Fitting a nanobody to the strands and loop of a dehydratase

A proline, its ring locked onto its own backbone, stands in a loop beside a stretch of beta strands. It is the landmark of this site on 3-hydroxyacyl-ACP dehydratase from an unclassified Lentisphaerota bacterium, and the binder is a 116-residue nanobody. Nothing here is measured: structures and outcomes alike are computed predictions.

Target sequence: MSDSFLRNALRQRLRAIAIADDRRSGSLSITFDRAFPGFDGHFAEQSIVPGLCFIQLAVILAEEIRSQPTRLAEIIRLKSLKPIQPEESVNLALTRRNGRWQAVTTTPAGETVCQLLFTVKDA

Starting nanobody: EVQLVESGGGLVQAGGSLRLSCAASGSLSSAFMVGWYRQAPGKQRVVVASITSNGYTYYSNSVKGRFTISRDNAKNTVYLQMNSLKPEDTAVYYCWLRYFGVPKYWGQGTQVTVSS

Computed backbone of the complex, before any changes:
């Protein structure tokens, strides 16, 4: 699955996206319905959302905060703590500091799913 | 250390309403998310509602349309307005709060009992 195809599939599934007035932080929410193409070819008997989806969501939100075409430059740290299954939702919060972006993905109950520290560059 | 104190629970007849409050000792405006769980006897805790710092709300299907979460950052207080209550809503309700990068804090809970 291409990055462009995955990004479009994720954007189509966003339930909300909001950017703070100072444009240093933002959040999004997404539901992974059973038709989400990211389940294809990954744990076919036991579908879970691939970890790269949370990376792409963070880059999507960084692009919205920056208001310019954006792509991933470097993953400094990634920690995956909880699998997400079909029909589940997550919230992702993103903050910018010192040229780096920090993202935390949580369940609606506020439990950590994924933690990410990364940098971006112009696309 | 953040403390959370829930109030507003009680006994109510089906179809009635209650408003739960949750007072936070720490800054609510700095919290990434705040929300409510509930736990019925012998069952797992389940999410009821949550609200992010940017105002995005989530409701479980069982309460959507009947419950409303809100917050007053100036009073460091989270609210859960519960309308059209059903016996199935009987549970201990816990407020929780999450700052960026740390585990949730939660309170001791308040009992809601809905009689038919």
């Amino acid at each position: 699955m291409s990055d462009s195809f995955l990004r479009n599939a994720l954007r189509q599934r966003l339930r909300a996206i909001a950017i703070a007035d100072d444009r240093r932080s933002g959040s999004l929410s997404i539901t992974f319905d059973r038709a989400f193409p990211g389940f294809d070819g990954h744990f076919a008997e036991q579908s879970i959302v691939p970890g790269l989806c949370f990376i792409q969501l963070a880059v999507i939100l960084a692009e919205e905060i920056r208001s310019q075409p954006t792509r991933l430059a470097e993953i400094i740290r990634l920690k995956s703590l909880k699998p997400i299954q079909p029909e589940e939702s997550v919230n992702l919060a993103l903050t910018r500091r010192n040229g780096r972006w920090q993202a935390v993905t949580t369940t609606p109950a506020g439990e950590t799913v994924c933690q990410l520290l990364f940098t971006v560059k112009d696309a | 250390e953040v403390q959370l104190v829930e109030s507003g629970g009680g006994l109510v007849q089906a179809g009635g309403s209650l408003r739960l409050s949750c007072a936070a000792s720490g800054s609510l405006s700095s919290a990434f998310m705040v929300g409510w769980y509930r736990q019925a006897p012998g069952k797992q805790r389940v999410v009821v509602a949550s609200i992010t710092s940017n105002g995005y709300t989530y409701y479980s299907n069982s309460v959507k349309g009947r419950f409303t979460i809100s917050r007053d950052n100036a009073k460091n207080t989270v609210y859960l307005q519960m309308n059209s209550l059903k016996p199935e809503d009987t549970a201990v309700y816990y407020c929780w709060l999450r700052y960026f990068g740390v585990p949730k804090y939660w309170g001791q809970g308040t009992q809601v009992t809905v009689s038919s």

Numbering runs sequentially along each chain, without an antibody scheme, and residues are the binder's unless marked as the target's. At the start, Tyr37, Ser50, Arg98 and Lys104 hydrogen-bond to the backbone of the target's Pro108-Ala109-Gly110 loop. Phe32 in CDR1, Asn54 and Tyr56 in CDR2, and Phe100 in CDR3 rest on the strands.

Q: Is Arg98→Ile + Pro103→Glu + Lys104→Arg predicted to bind more strongly or more weakly than the starting design?

A: Much more strongly, and it becomes the current lead. Within CDR3, Arg104 takes over the hydrogen bonds that Arg98 made to target Thr112 and the Gly110 backbone, giving up the lysine's bond to target Ala109. Ile98 lies against target Gly110, while position 103 makes no lasting contact before or after. Phe100 also shifts toward target Ser25 and Gly26. Covering the glycine while preserving the bonds may help, but no single mutation can take the credit.

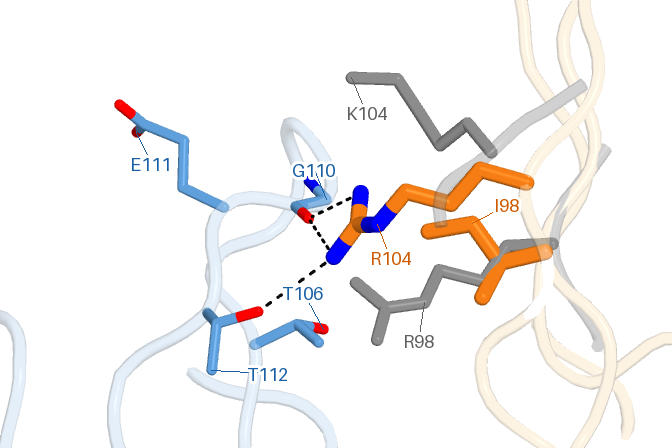
Lys104→Arg and Arg98→Ile near target Gly110 and Thr112, with the old binder overlaid on the new pose, old side chains gray, new ones orange and target residues blue. Throughout, dashed lines are the polar contacts of just the one model drawn; the text follows the consensus of the predictions, so the two can differ.

Q: Is Phe32→Arg + Ser50→Phe + Arg104→Leu expected to be worse at binding than the current lead?

A: Yes, far worse, and no reliable binding arrangement emerges. In the lead, Phe32 covers target Ser27, Asn91, Leu92 and Ala93, while Ser50 and Arg104 bond to the target loop. The mutations put a charge on an uncharged patch and remove hydrogen-bond donors, either of which could hurt.

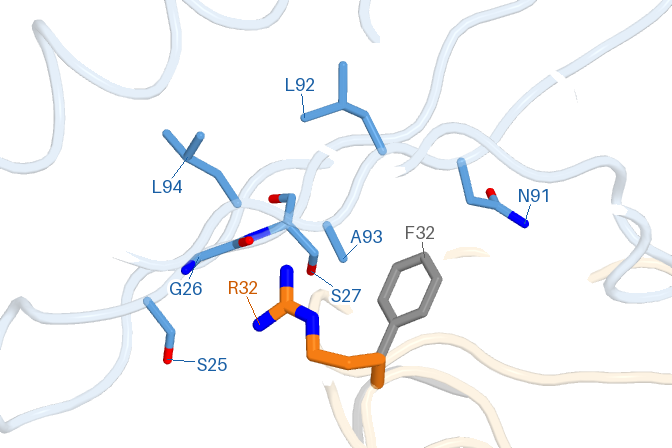
Phe32→Arg, overlaid on the earlier pose, near target Ser27, Asn91 and Ala93.

Q: What is the computed verdict on Asn54→Asp + Tyr56→Glu + Phe100→Trp: tighter, looser or the same?

A: Much looser, with no dependable placement. The lead's Asn54 bonds to target Ser27 and Ser29, Tyr56 leans on target Arg15, and Phe100 lies over target Gly26. Aspartate lacks the amide's donor, glutamate lacks the ring, and tryptophan needs more room. Any attraction to the target arginine seems insufficient to compensate.

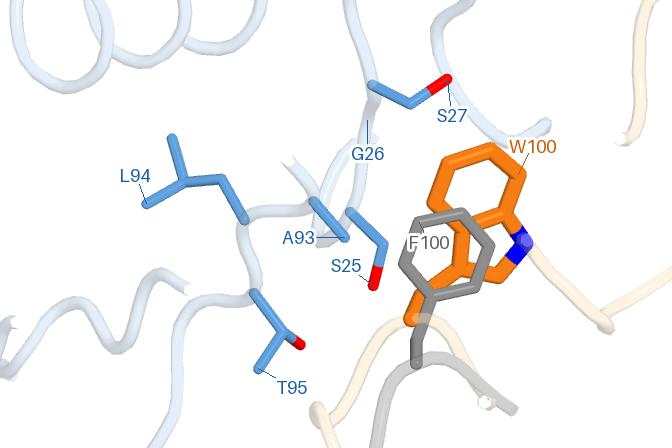
Phe100→Trp beside target Ser25, Gly26, Ala93 and Thr95.

Q: Does Ser50→Tyr + Ile98→Tyr make a stronger or weaker predicted binder?

A: A far weaker one, whose position on the target is uncertain. Ser50 bonds to the backbone of target Pro108 in the lead, and Ile98 touches target Gly110. Both sit close against the loop, where a tyrosine ring may not fit.

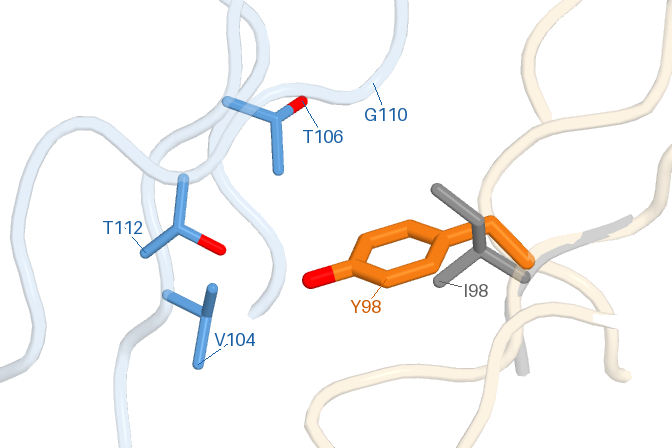
Ile98→Tyr, overlaid on the earlier pose, near target Thr106, Gly110 and Thr112.

Q: Is Ser53→Gly + Phe100→Tyr modelled as binding worse than the current lead?

A: Yes, far worse. Glycine removes the hydrogen bond from Ser53 to target Ser27, and its CDR2 neighbours lose bonds too: Asn54 to target Ser27 and Ser29, and Tyr56 to target Ser89. Tyr100 keeps most of the phenylalanine's contacts. The broken network is a plausible cause, though the added hydroxyl cannot be cleared.

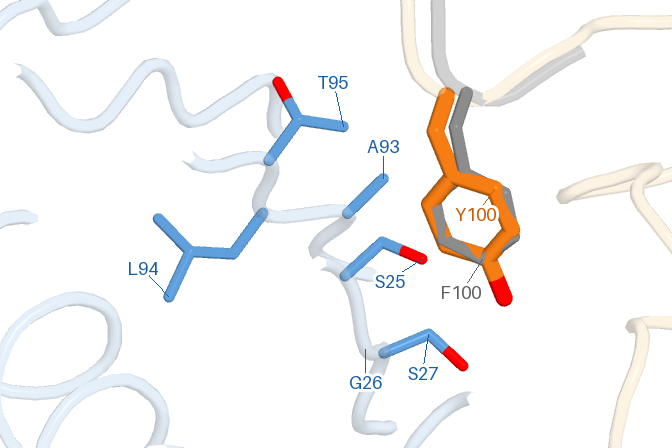
Phe100→Tyr beside target Ser25, Gly26, Ser27 and Ala93.

Q: For Ala31→Val, is the prediction tighter, looser or unchanged binding?

A: Tighter, and Val31 joins the current lead. Neither side chain at this CDR1 position touches the target consistently, so contacts do not explain the gain. Valine might help shape the loop that carries Phe32.

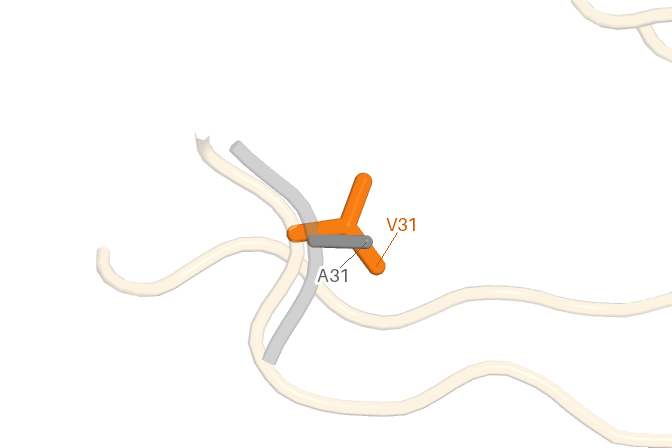
Ala31→Val, with no target residue near enough to draw.

Q: Should we expect stronger or weaker binding from Ser53→Asn + Tyr56→Leu + Phe100→Leu?

A: Weaker, by the prediction. Asn53 keeps the bond to target Ser27. Leu56 touches target Ala16 but gives up the tyrosine's contacts with target Arg15, Ser29 and Ser89, and Leu100 loses target Gly26 and Ser27. Flat rings probably cover these strands better than branched leucines do.

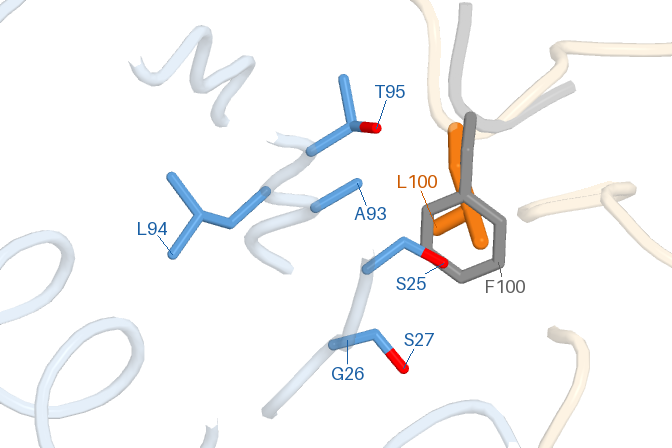
Phe100→Leu near target Ser25, Gly26, Ser27 and Ala93.

Q: Is Ser50→Asp + Thr52→Ile + Val102→Ala a worse predicted binder than the current lead?

A: Yes, by a wide margin, and the candidate cannot be placed reliably. In the lead, Thr52 meets target Asn91 and Val102 meets target Val104. Ser50 is a natural suspect: the backbone of target Pro108 offers only an acceptor, to which a charged aspartate cannot donate a hydrogen bond.

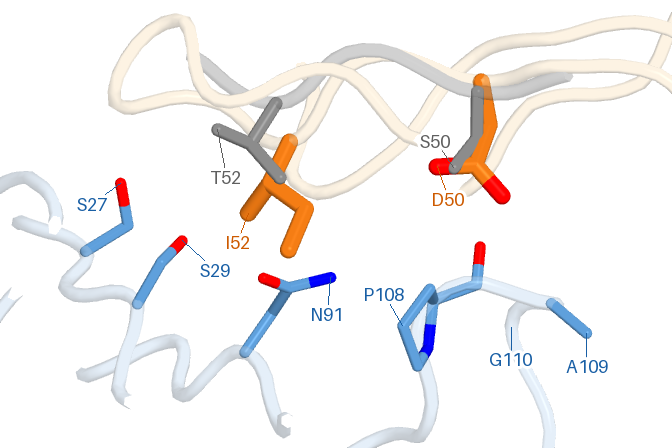
Thr52→Ile and Ser50→Asp, overlaid on the earlier pose, near target Asn91 and Pro108.

Q: What is the modelled verdict on Phe32→Asn + Ser53→Phe + Phe100→Tyr: tighter, looser or the same?

A: Much looser, without a trustworthy complex to inspect. All three original residues meet target Ser27. Removing the ring at 32, replacing a small hydroxyl with a ring at 53, and extending the ring at 100 may together spoil a close fit.

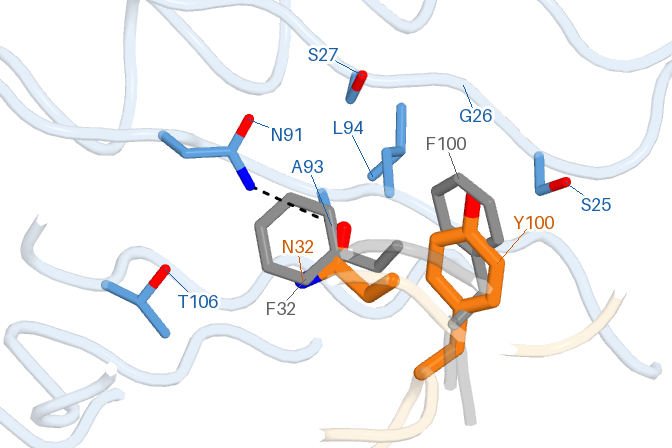
Phe100→Tyr and Phe32→Asn near target Gly26, Ser27, Asn91 and Ala93.

Q: Is Phe32→Trp + Tyr58→Met + Phe100→Tyr computed to be a stronger or weaker binder?

A: Far weaker, and its binding geometry is unresolved. Both phenylalanines on the strands grow larger, while CDR2 loses the Tyr58 ring that rests on target Pro108. Aromatic rings pair well with proline, so either that loss or crowding on the strands could be responsible.

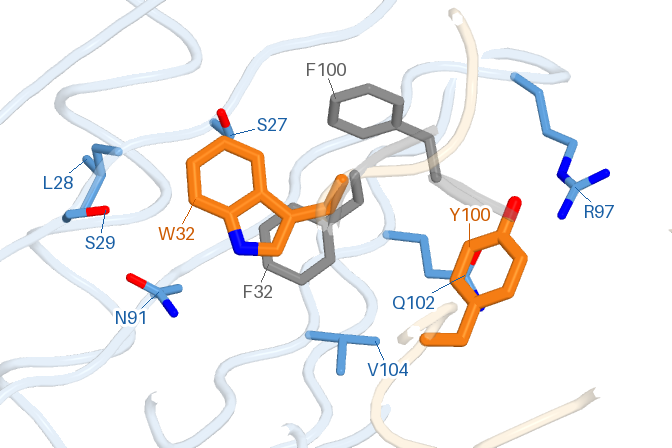
Phe32→Trp and Phe100→Tyr, overlaid on the earlier pose, with target Ser27, Asn91, Gln102 and Val104.

Q: Does Met33→Ile make predicted binding worse?

A: Yes, it does. Met33 in CDR1 spans target Asn91 on a strand and Pro108 in the loop, whereas the shorter isoleucine holds only the proline. Phe100 gains a contact with target Thr95, but with Thr52 as the neighbour, reduced cover over target Asn91 may be the greater effect.

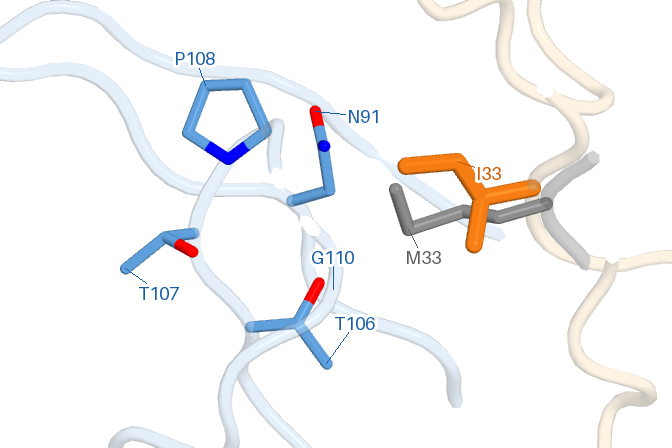
Met33→Ile near target Asn91, Thr107 and Pro108.

Q: Is binding with Ser53→Gln + Gly101→Leu predicted to be tighter, looser or the same?

A: Much looser. Gln53 still bonds to target Ser27, and Leu101 in CDR3 only brushes target Thr95 and Gln102, as the glycine did, plus target Arg97. The contacts leave the drop unexplained. The longer glutamine or the loss of glycine's backbone freedom could impose strain.

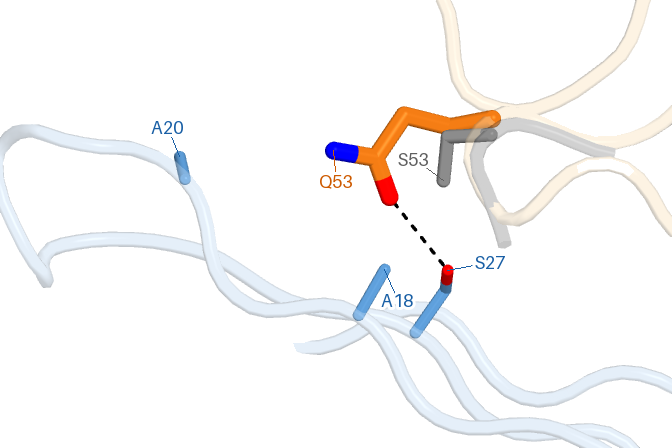
Ser53→Gln near target Ala18, Ala20 and Ser27.

Q: Is Met33→Ile + Thr52→Val expected to bind more strongly or more weakly than the current lead?

A: More strongly, and both mutations are carried forward. Ile33 only grazes target Asn91, Thr107 and Pro108, while Val52 sits against target Asn91 as threonine did. Since Ile33 alone is a setback, the valine makes the difference in this pairing. It swaps a hydroxyl for a methyl group, which may suit a spot used for packing. Whether it would help beside Met33 is untested.

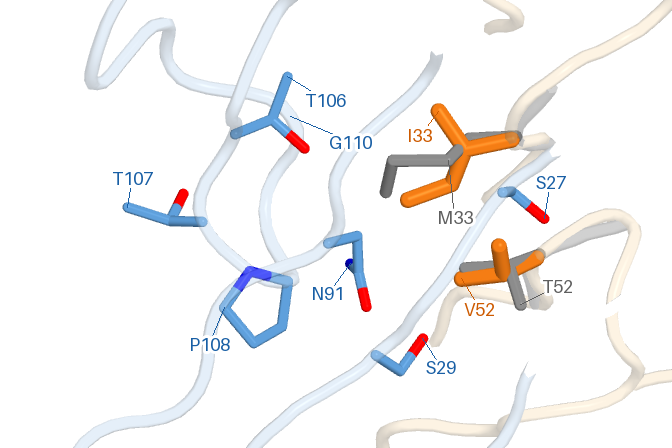
Met33→Ile and Thr52→Val near target Ser29, Asn91 and Pro108.

Q: Is Ser29→Ala + Thr57→Ile + Val102→Gly worse at binding in the prediction?

A: No, it is comparable, and the current lead stays. Binder positions 29 and 57 have no persistent target contact in either form. Gly102 gives up the valine's contact with target Val104, while Phe100 gains packing against target Thr95. The lost contact appears dispensable here.

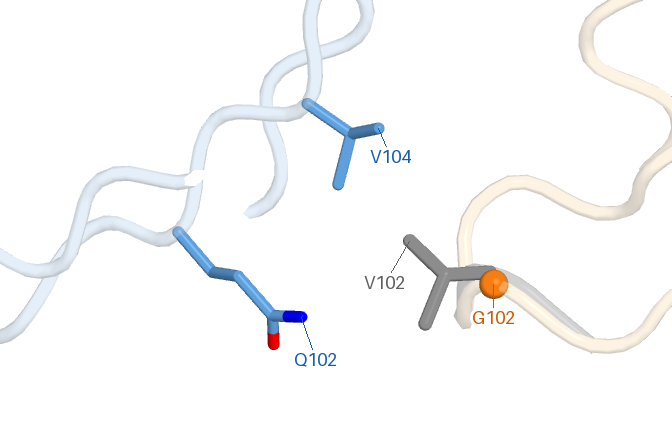
Val102→Gly near target Gln102 and Val104.

Q: What is the computed verdict on Ser53→Asn + Thr57→Ile + Val102→Gly: tighter, looser or the same?

A: About the same, so these mutations are not kept. Asn53 preserves the bond to target Ser27, Ile57 stays out of the interface, and Gly102 again lets go of target Val104. Asparagine looks tolerable at 53, which points toward the leucines as the trouble in the earlier Asn53 candidate.

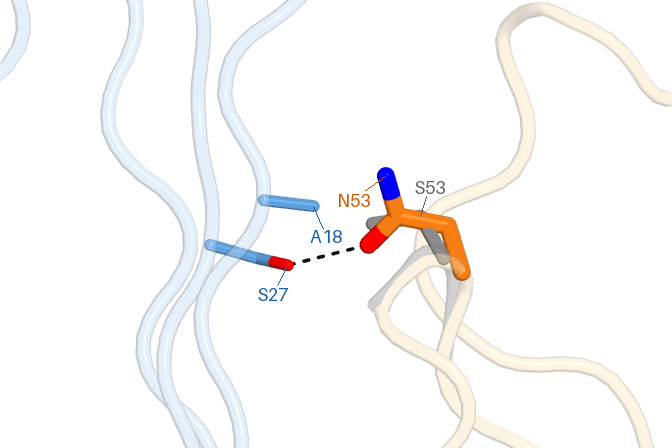
Ser53→Asn beside target Ala18 and Ser27.

Q: Does Phe32→Ile + Ile33→Leu give stronger or weaker modelled binding?

A: Far weaker, with no convincing fit to the target. The lead's Phe32 reaches across target Ser27, Asn91, Leu92, Ala93 and Thr106, while Ile33 makes only glancing contact. Losing the broad ring is the likelier cause, although the two mutations are not tested separately.

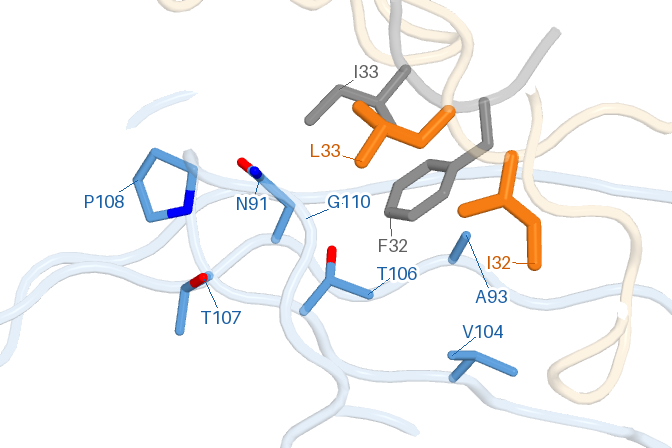
Phe32→Ile and Ile33→Leu near target Asn91, Ala93, Thr106 and Pro108.

The best design overall carries Ala31→Val + Met33→Ile + Thr52→Val + Arg98→Ile + Pro103→Glu + Lys104→Arg. It is predicted to bind far better than the start, in a confidently modelled complex.

Final sequence: EVQLVESGGGLVQAGGSLRLSCAASGSLSSVFIVGWYRQAPGKQRVVVASIVSNGYTYYSNSVKGRFTISRDNAKNTVYLQMNSLKPEDTAVYYCWLIYFGVERYWGQGTQVTVSS

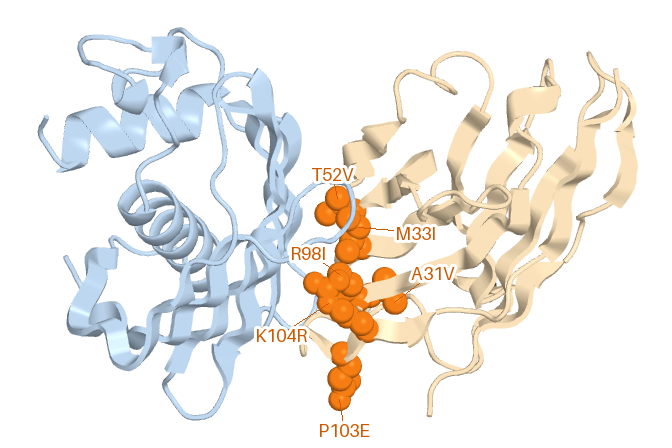
The whole final complex, with the target pale blue, the binder pale orange and side chains that differ from the start as orange spheres.

On the target's strands, the predictions favor phenylalanine at binder positions 32 and 100, lying over small residues such as target Gly26, Ser27 and Ala93. Beside them they favor compact, neutral hydrogen-bonding groups for the target's serines, with serine or asparagine at 53 and asparagine at 54. Tyr56 covers target Arg15, and Val52, paired with Ile33, suits target Asn91. Val31 helps without a steady contact.

At the proline loop, the favored design offers hydrogen bonds to the target backbone from Tyr37, Ser50 and Arg104, surrounded by packing from Val47, Tyr58, Trp96 and Ile98. The predictions argue against Ile33 beside Thr52, and against replacing either phenylalanine, putting bulk or charge at 50, adding acids at 54 and 56, or swapping Gly101 for leucine. All but the first of those warnings come from combined mutations, so they are less certain for any one position.